# Nanobody design against the Anisakis simplex VWFA domain-containing protein

The target is the VWFA domain-containing protein from Anisakis simplex.

Target sequence: MVAGECKKTPVDVLFLVDITTDNNKVFEAQQKKIVETIRHLSGSGFVSDARFGIIVFNQRPLLLVPLTSPRAKVLERMITEVAKIKARRNLETSPARAFDLAATHLNAHKRDDAKRLVMLVHNGHSTDLIAETMESR

Starting nanobody, numbered sequentially along the chain: EVQLVESGGGQVETGGSLRLSCQASGSTFSIVLMAWFRQRPGKEREFVATIFIRNGGTTYGSSVKGRFTISRDNAKSTVYLQMNSLKPEDTAVYYCYAFYKLRRSWGQGTQVTVSS

A model of the two together, with the target as the first chain:
Amino acid sequence: MVAGECKKTPVDVLFLVDITTDNNKVFEAQQKKIVETIRHLSGSGFVSDARFGIIVFNQRPLLLVPLTSPRAKVLERMITEVAKIKARRNLETSPARAFDLAATHLNAHKRDDAKRLVMLVHNGHSTDLIAETMESR
Amino acid sequence: EVQLVESGGGQVETGGSLRLSCQASGSTFSIVLMAWFRQRPGKEREFVATIFIRNGGTTYGSSVKGRFTISRDNAKSTVYLQMNSLKPEDTAVYYCYAFYKLRRSWGQGTQVTVSS
């Protein structure tokens, strides 16, 4: 504890965005939820150095915004990147491959004092479903 | 760590059914999702099905959707793949996969052979 204040924590967040959907309204709501989450974490009193990344996926993942990108730390650029993501009607999706790429990327760029989060934007029937993975150590 | 053991593979005729099991052991409470992949002769490993442990959500590869069902029994730390209406092209080694704590585990695989 420094000066009687609780220490703020750096955070690395990867959004895994399933782009396989036939419902554009749900996908647009999910994009808004991502933006809301980024704003919330960036403005939180408990977060001190957030980096945001984006993996988009169908049957194969693509690292759209790496955590090491200058964009990863700039709220307005992240909002722009999220708005650019296009959903595509597609029947195949592999969340397992997306999570695997997320783990590889987070481990390769680990910051020792940061919490690491993976947030899934699920292709499905709920706009509020974001799975969270907390890593200790 | 998480260890995975598949079972239930075997030989079946076209149109038949099999049920694969994958039992997880170790730090199973940390598993985020489990999945099945398969490797057909001469092909790369391909996605079959995913189940998210927390909410039970599922996804399927297009070649198996409507014929295969992934399910779970959390009390036994076990995931199942019910394979119906089997075709010769479903012949493959089926692998169980688990993602947990930014790590992954694979099973050793179980052979499924579908004869004409």
């Amino acid at each position: 504890m420094v000066a009687g204040e609780c220490k703020k924590t750096p955070v690395d967040v990867l959004f895994l965005v399933d782009i396989t959907t036939d419902n554009n309204k749900v996908f647009e709501a999910q994009q808004k939820k991502i933006v809301e989450t980024i704003r919330h974490l960036s403005g939180s009193g408990f977060v001190s150095d957030a980096r945001f990344g984006i993996i988009v996926f169908n049957q194969r993942p693509l690292l759209l915004v790496p955590l090491t990108s200058p964009r990863a730390k700039v709220l307005e650029r992240m909002i722009t990147e999220v708005a650019k993501i296009k959903a595509r009607r597609n029947l195949e999706t592999s969340p397992a491959r997306a999570f695997d790429l997320a783990a590889t990327h987070l481990n390769a760029h680990k910051r020792d004092d940061a919490k690491r989060l993976v947030m899934l934007v699920h292709n499905g029937h709920s706009t509020d479903l974001i799975a969270e993975t907390m890593e200790s150590r | 760590e998480v260890q995975l053991v598949e079972s239930g593979g075997g030989q079946v005729e076209t149109g038949g059914s099999l049920r694969l099991s994958c039992q997880a052991s170790g730090s199973t409470f940390s598993i985020v999702l489990m999945a099945w992949f398969r490797q057909r002769p001469g092909k790369e490993r391909e996605f079959v099905a995913t189940i998210f442990i927390r909410n039970g959500g599922t996804t399927y590869g297009s070649s198996v959707k409507g014929r295969f069902t992934i399910s779970r029994d959390n009390a036994k730390s076990t995931v199942y793949l019910q394979m119906n209406s089997l075709k010769p092209e479903d012949t493959a080694v089926y692998y169980c996969y688990a993602f947990y704590k930014l790590r992954r585990s694979w099973g050793q695989g179980t052979q499924v052979t579908v004869s004409s």

All structures and changes in binding here are predicted, not measured.

## CDR1 and CDR2 near the target's P95 and A96

With A35→I in CDR1, the binder is predicted to underperform the running best, at this point the starting design, by a wide margin. A35 only grazes the target's A96, and the isoleucine candidate has no reliable pose. A branched side chain may be too bulky for this spot, so alanine stays.

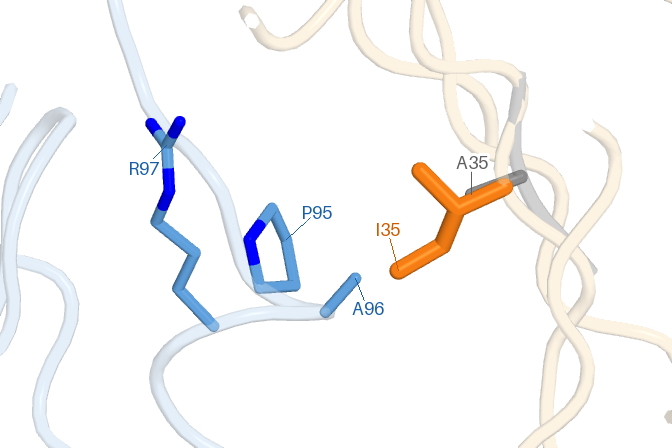
A35→I laid onto the earlier pose near the target's P95, A96 and R97, with the old side chain gray, the new one orange and target residues blue. In every panel, a dashed line is a polar contact in that particular model; the discussion ignores those that don't recur across predictions.

Carrying F52→A in CDR2, the binder is expected to bind more weakly than the running best. The F52 ring rests against the target's P95, F99 and L120, whereas the alanine candidate cannot be placed with confidence. A methyl group is probably too small to cover this hydrophobic patch, and F52 is kept.

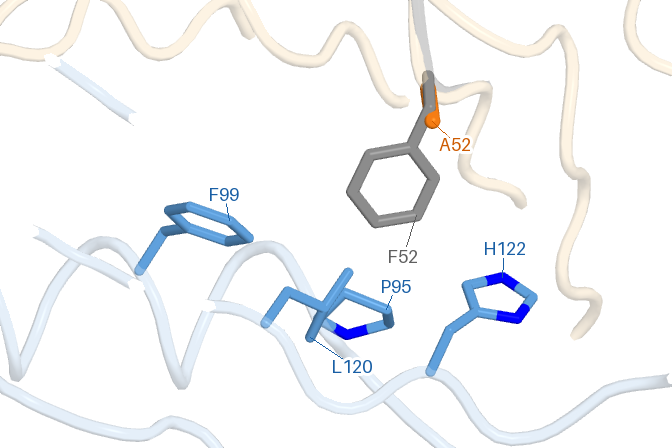
F52→A laid onto the earlier pose, with the target's P95, F99, L120 and H122.

## CDR3 positions 101 and 102

Predicted binding after K101→N in CDR3 is about the same. The lysine just brushes the target's T133 and E135, and the asparagine makes no lasting contact. The positive charge seems to add little here, and the substitution is not carried forward.

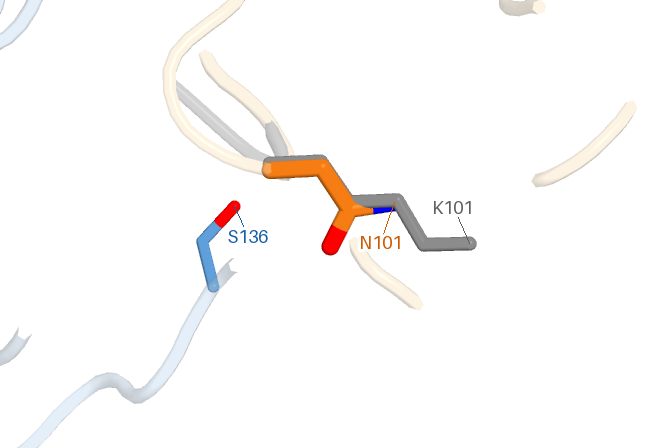
K101→N, shown with the target's S136.

Assessed with L102→D, the binder falls far below the running best in the prediction. L102 lies against the target's A103, L106, R116 and E135, and its backbone hydrogen-bonds to N107. With aspartate, no dependable pose emerges. A short, charged side chain is likely a poor match for this partly hydrophobic site, even with the target's R116 nearby. Leucine stays.

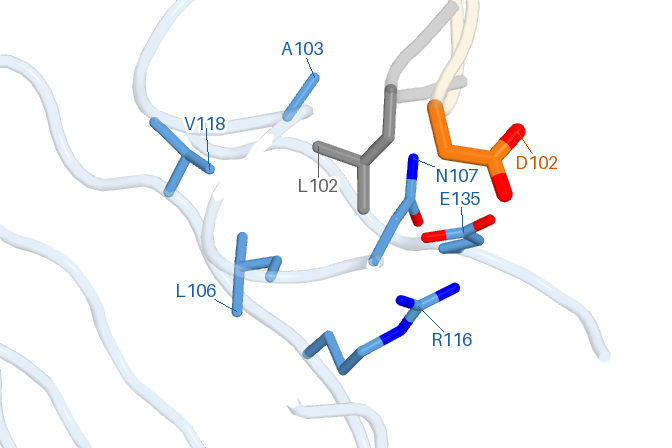
L102→D laid onto the earlier pose among the target's A103, L106, N107, R116, V118 and E135.

## CDR2 position 57 and CDR3 position 104

With G57→R in CDR2, the model gives a stronger binder than the running best. Glycine has no side chain and no persistent contact, while arginine reaches the target's H122 and lies against it. The added contact plausibly accounts for the gain, and this candidate becomes the running best.

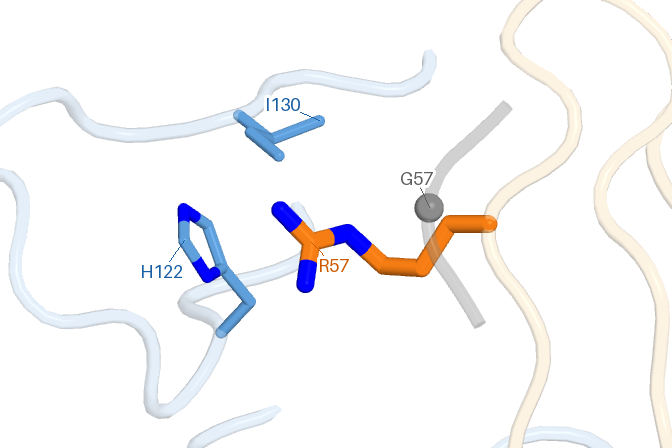
G57→R, shown with the target's H122 and I130.

Binding after R104→L in CDR3 is predicted to be weaker. R104 sits against the target's D100, forms a salt bridge with it and hydrogen-bonds to the target's T104. Leucine still touches D100 but can make neither polar interaction. The binder's Y97 gains a hydrogen bond to the backbone of the target's A96, which apparently does not make up the loss. R104 is retained.

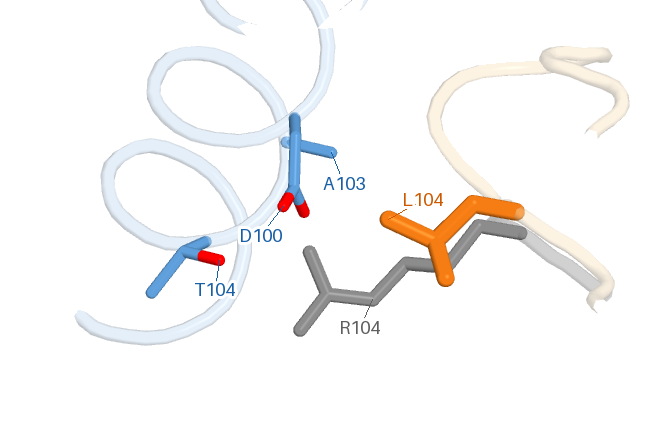
R104→L, shown with the target's D100, A103 and T104.

Given R57→L, the binder is computed to perform much like the running best. Leucine leans on the target's H122 as arginine does, which suggests that reaching the histidine matters more than carrying a charge. The running best keeps R57.

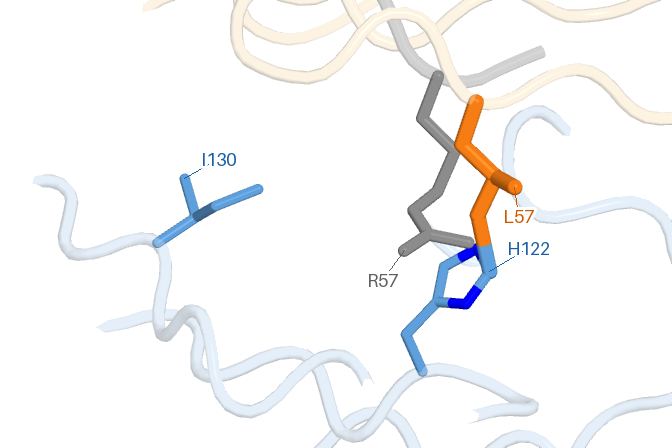
R57→L beside the target's H122 and I130.

Carrying R104→W, the binder is predicted to be far weaker than the running best. The candidate has no trustworthy pose to compare with arginine's bonds to the target's D100 and T104. Like leucine, tryptophan cannot form the salt bridge, and its rigid bulk may also be hard to accommodate. Arginine stays.

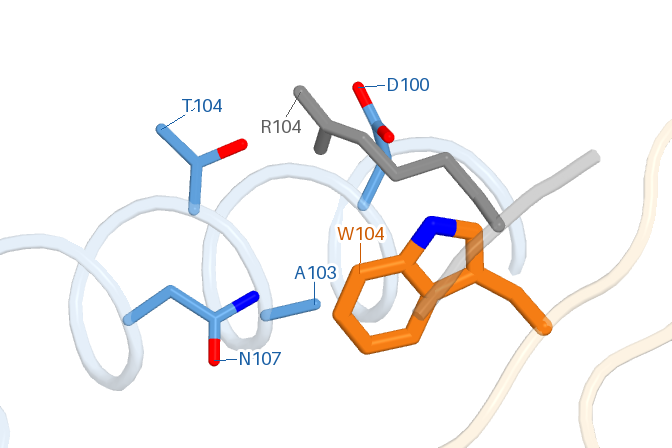
R104→W, shown with the target's D100, A103, T104 and N107.

## CDR1 position 33 and CDR2 position 57

Modelled binding after L33→P in CDR1 is much weaker. L33 nestles against the target's A96 and F99, and the proline candidate yields no convincing complex. Proline has less reach than leucine and also constrains the backbone, so either effect could be responsible. It is not adopted.

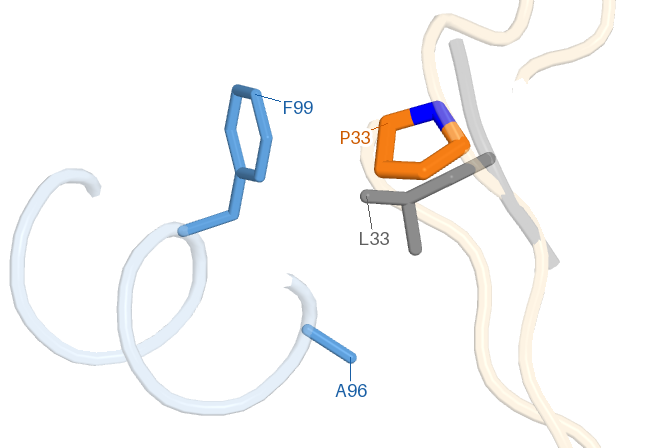
L33→P, shown with the target's A96 and F99.

Assessed with L33→A, the binder is predicted to underperform the running best heavily. Again the pose is uncertain. Alanine shortens the side chain without proline's backbone constraint, so losing leucine's hydrophobic contact with the target's A96 and F99 could explain both results. L33 stays.

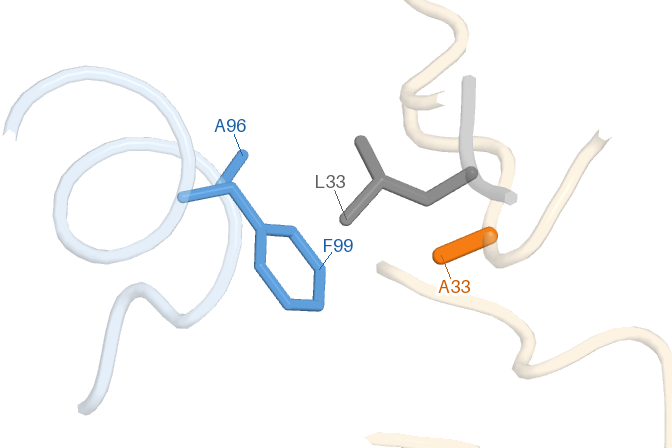
L33→A, shown with the target's A96 and F99.

With R57→S in CDR2, the binder is expected to bind less well than the running best. Arginine's contact with the target's H122 disappears, and serine finds no stable replacement. Glycine and serine both fall short of the histidine while arginine and leucine reach it, which points to side-chain length as the requirement. R57 is kept.

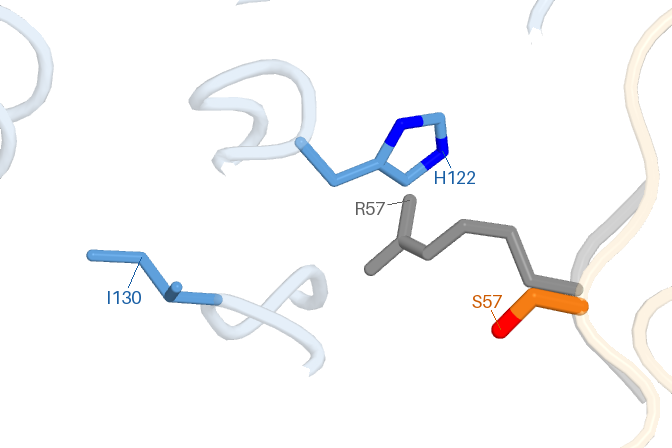
R57→S near the target's H122 and I130.

## CDR3 positions 99 to 102 and CDR2 position 54

Binding after L102→M in CDR3 is computed to be stronger. In the running best, leucine contacts the target's L106, R116 and M134. Methionine keeps L106, R116 and the backbone hydrogen bond to N107, loses M134, and adds L117, V118, A131 and E132. The binder's V32 also gains contact with the target's I130.

Unlike aspartate, methionine preserves the position's hydrophobic character, and its longer, flexible chain probably fits further in against the target's strand. This candidate, with R57 and M102, becomes the running best.

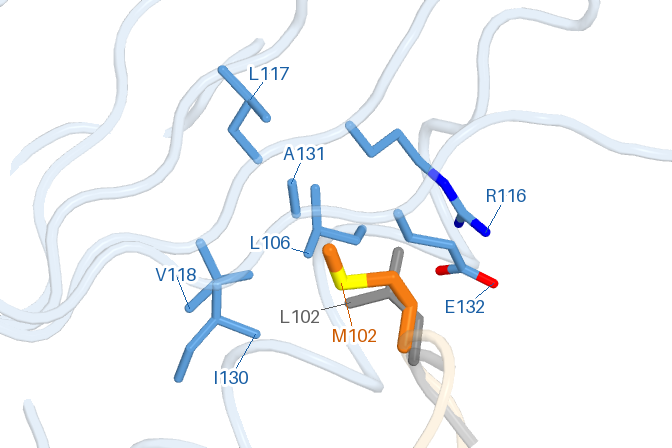
L102→M among the target's L106, R116, L117, V118, I130, A131 and E132.

With R54→N in CDR2, the binder trails the running best in the prediction. Neither residue holds a consistent contact with the target, so the contacts do not explain the drop. R54 is retained.

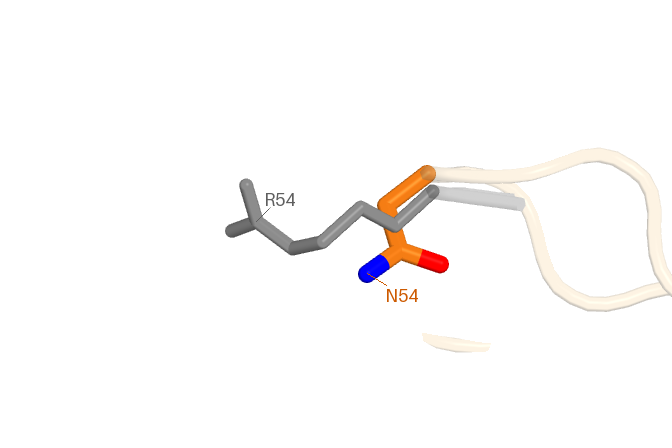
R54→N, with no target residue close enough to be drawn.

Carrying K101→H in CDR3, the binder is modelled as weaker than the running best. Lysine here skims the target's E132, while histidine lightly touches M134 and E135, and the binder's neighbouring M102 loses its contact with E132. Since asparagine was tolerated earlier, the cost may come from the ring disturbing the local fit more than from the lost charge. K101 stays.

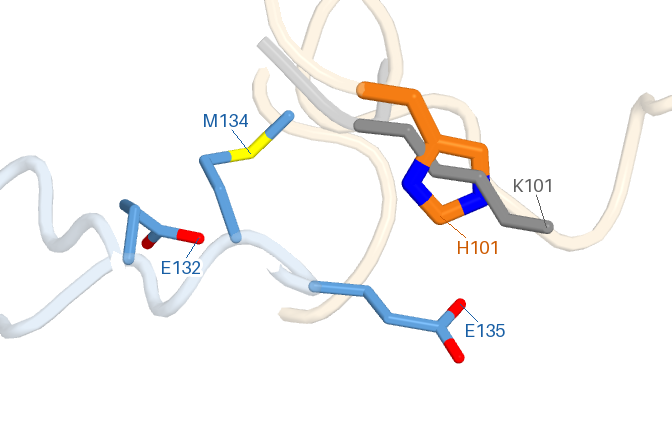
K101→H, shown with the target's E132, M134 and E135.

Predicted binding after F99→S in CDR3 is far weaker. The binder's F99 sits against the target's own F99 and A103, and the serine candidate has no well-defined pose. A small polar side chain presumably leaves this hydrophobic surface uncovered, and the substitution is dropped.

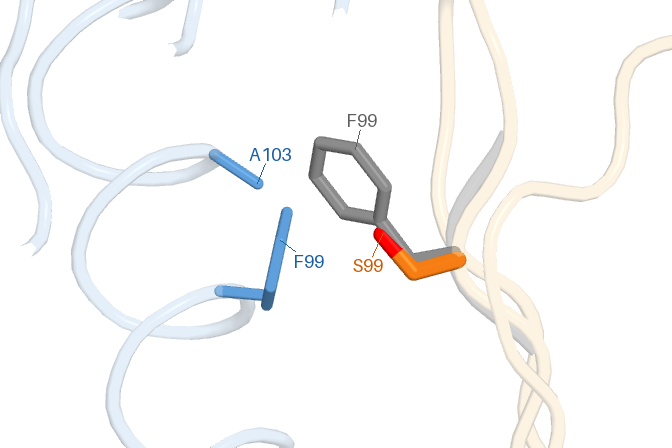
The binder's F99→S laid onto the earlier pose, with the target's F99 and A103.

Assessed with F99→W, the binder is predicted to outperform the running best. Tryptophan keeps phenylalanine's contacts with the target's F99 and A103, extends to V118, and hydrogen-bonds to the backbone of the target's F99. The indole offers both a larger aromatic surface and an NH donor, and either may contribute. The substitution is carried forward.

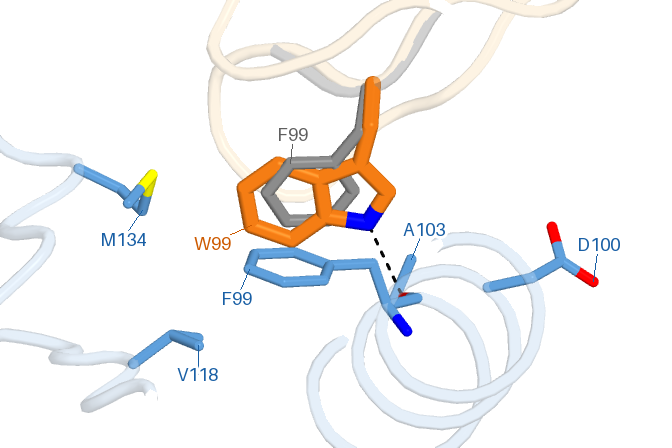
The binder's F99→W among the target's F99, D100, A103, V118 and M134.

## The final design

The best design overall combines G57→R, L102→M and F99→W. It is predicted to bind far better than the starting nanobody, and its interface is modelled with confidence.

Final sequence: EVQLVESGGGQVETGGSLRLSCQASGSTFSIVLMAWFRQRPGKEREFVATIFIRNGRTTYGSSVKGRFTISRDNAKSTVYLQMNSLKPEDTAVYYCYAWYKMRRSWGQGTQVTVSS

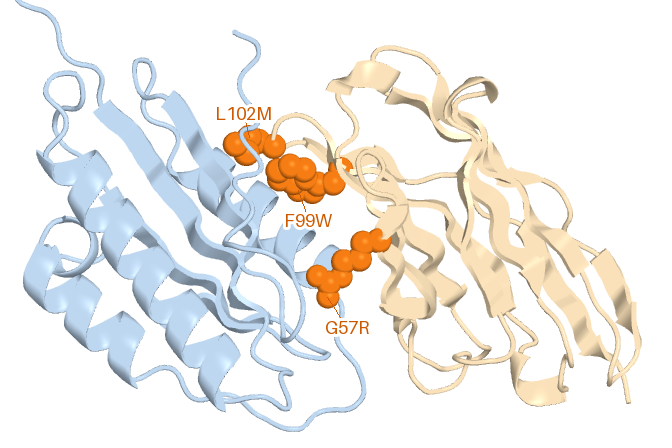
The whole final complex, with the target pale blue, the binder pale orange and the side chains that differ from the start as orange spheres.

## What the target wants from a binder

The predictions favor large hydrophobic side chains over the target's helix from P95 to N107 and the adjoining strand. The binder's L33 covers the target's A96 and F99, and its F52 covers P95, F99 and L120. Binder position 99 does best with tryptophan, which adds a hydrogen bond to its aromatic packing. Position 102 does best with methionine, which reaches the target's L117 and V118.

Beside this core, the predictions favor arginine at binder position 104, paired with the target's D100 and T104. Position 57 calls for a side chain long enough to meet the target's H122, and either arginine or leucine serves.

The nanobody's framework also takes part in the final model, although these contacts were not tested by substitution. Its F37 and F47 flank the target's A96, E44 forms a salt bridge with the target's R60, and R45, S62 and K65 hydrogen-bond to the target's R97, E92 and L91, respectively.

The predictions argue against shrinking binder positions 33, 52, 57 or 99, and against proline at 33, isoleucine at 35, aspartate at 102, or leucine or tryptophan at 104. They also disfavor histidine at 101 and asparagine at 54, so even a position with little or no target contact is not necessarily free to change.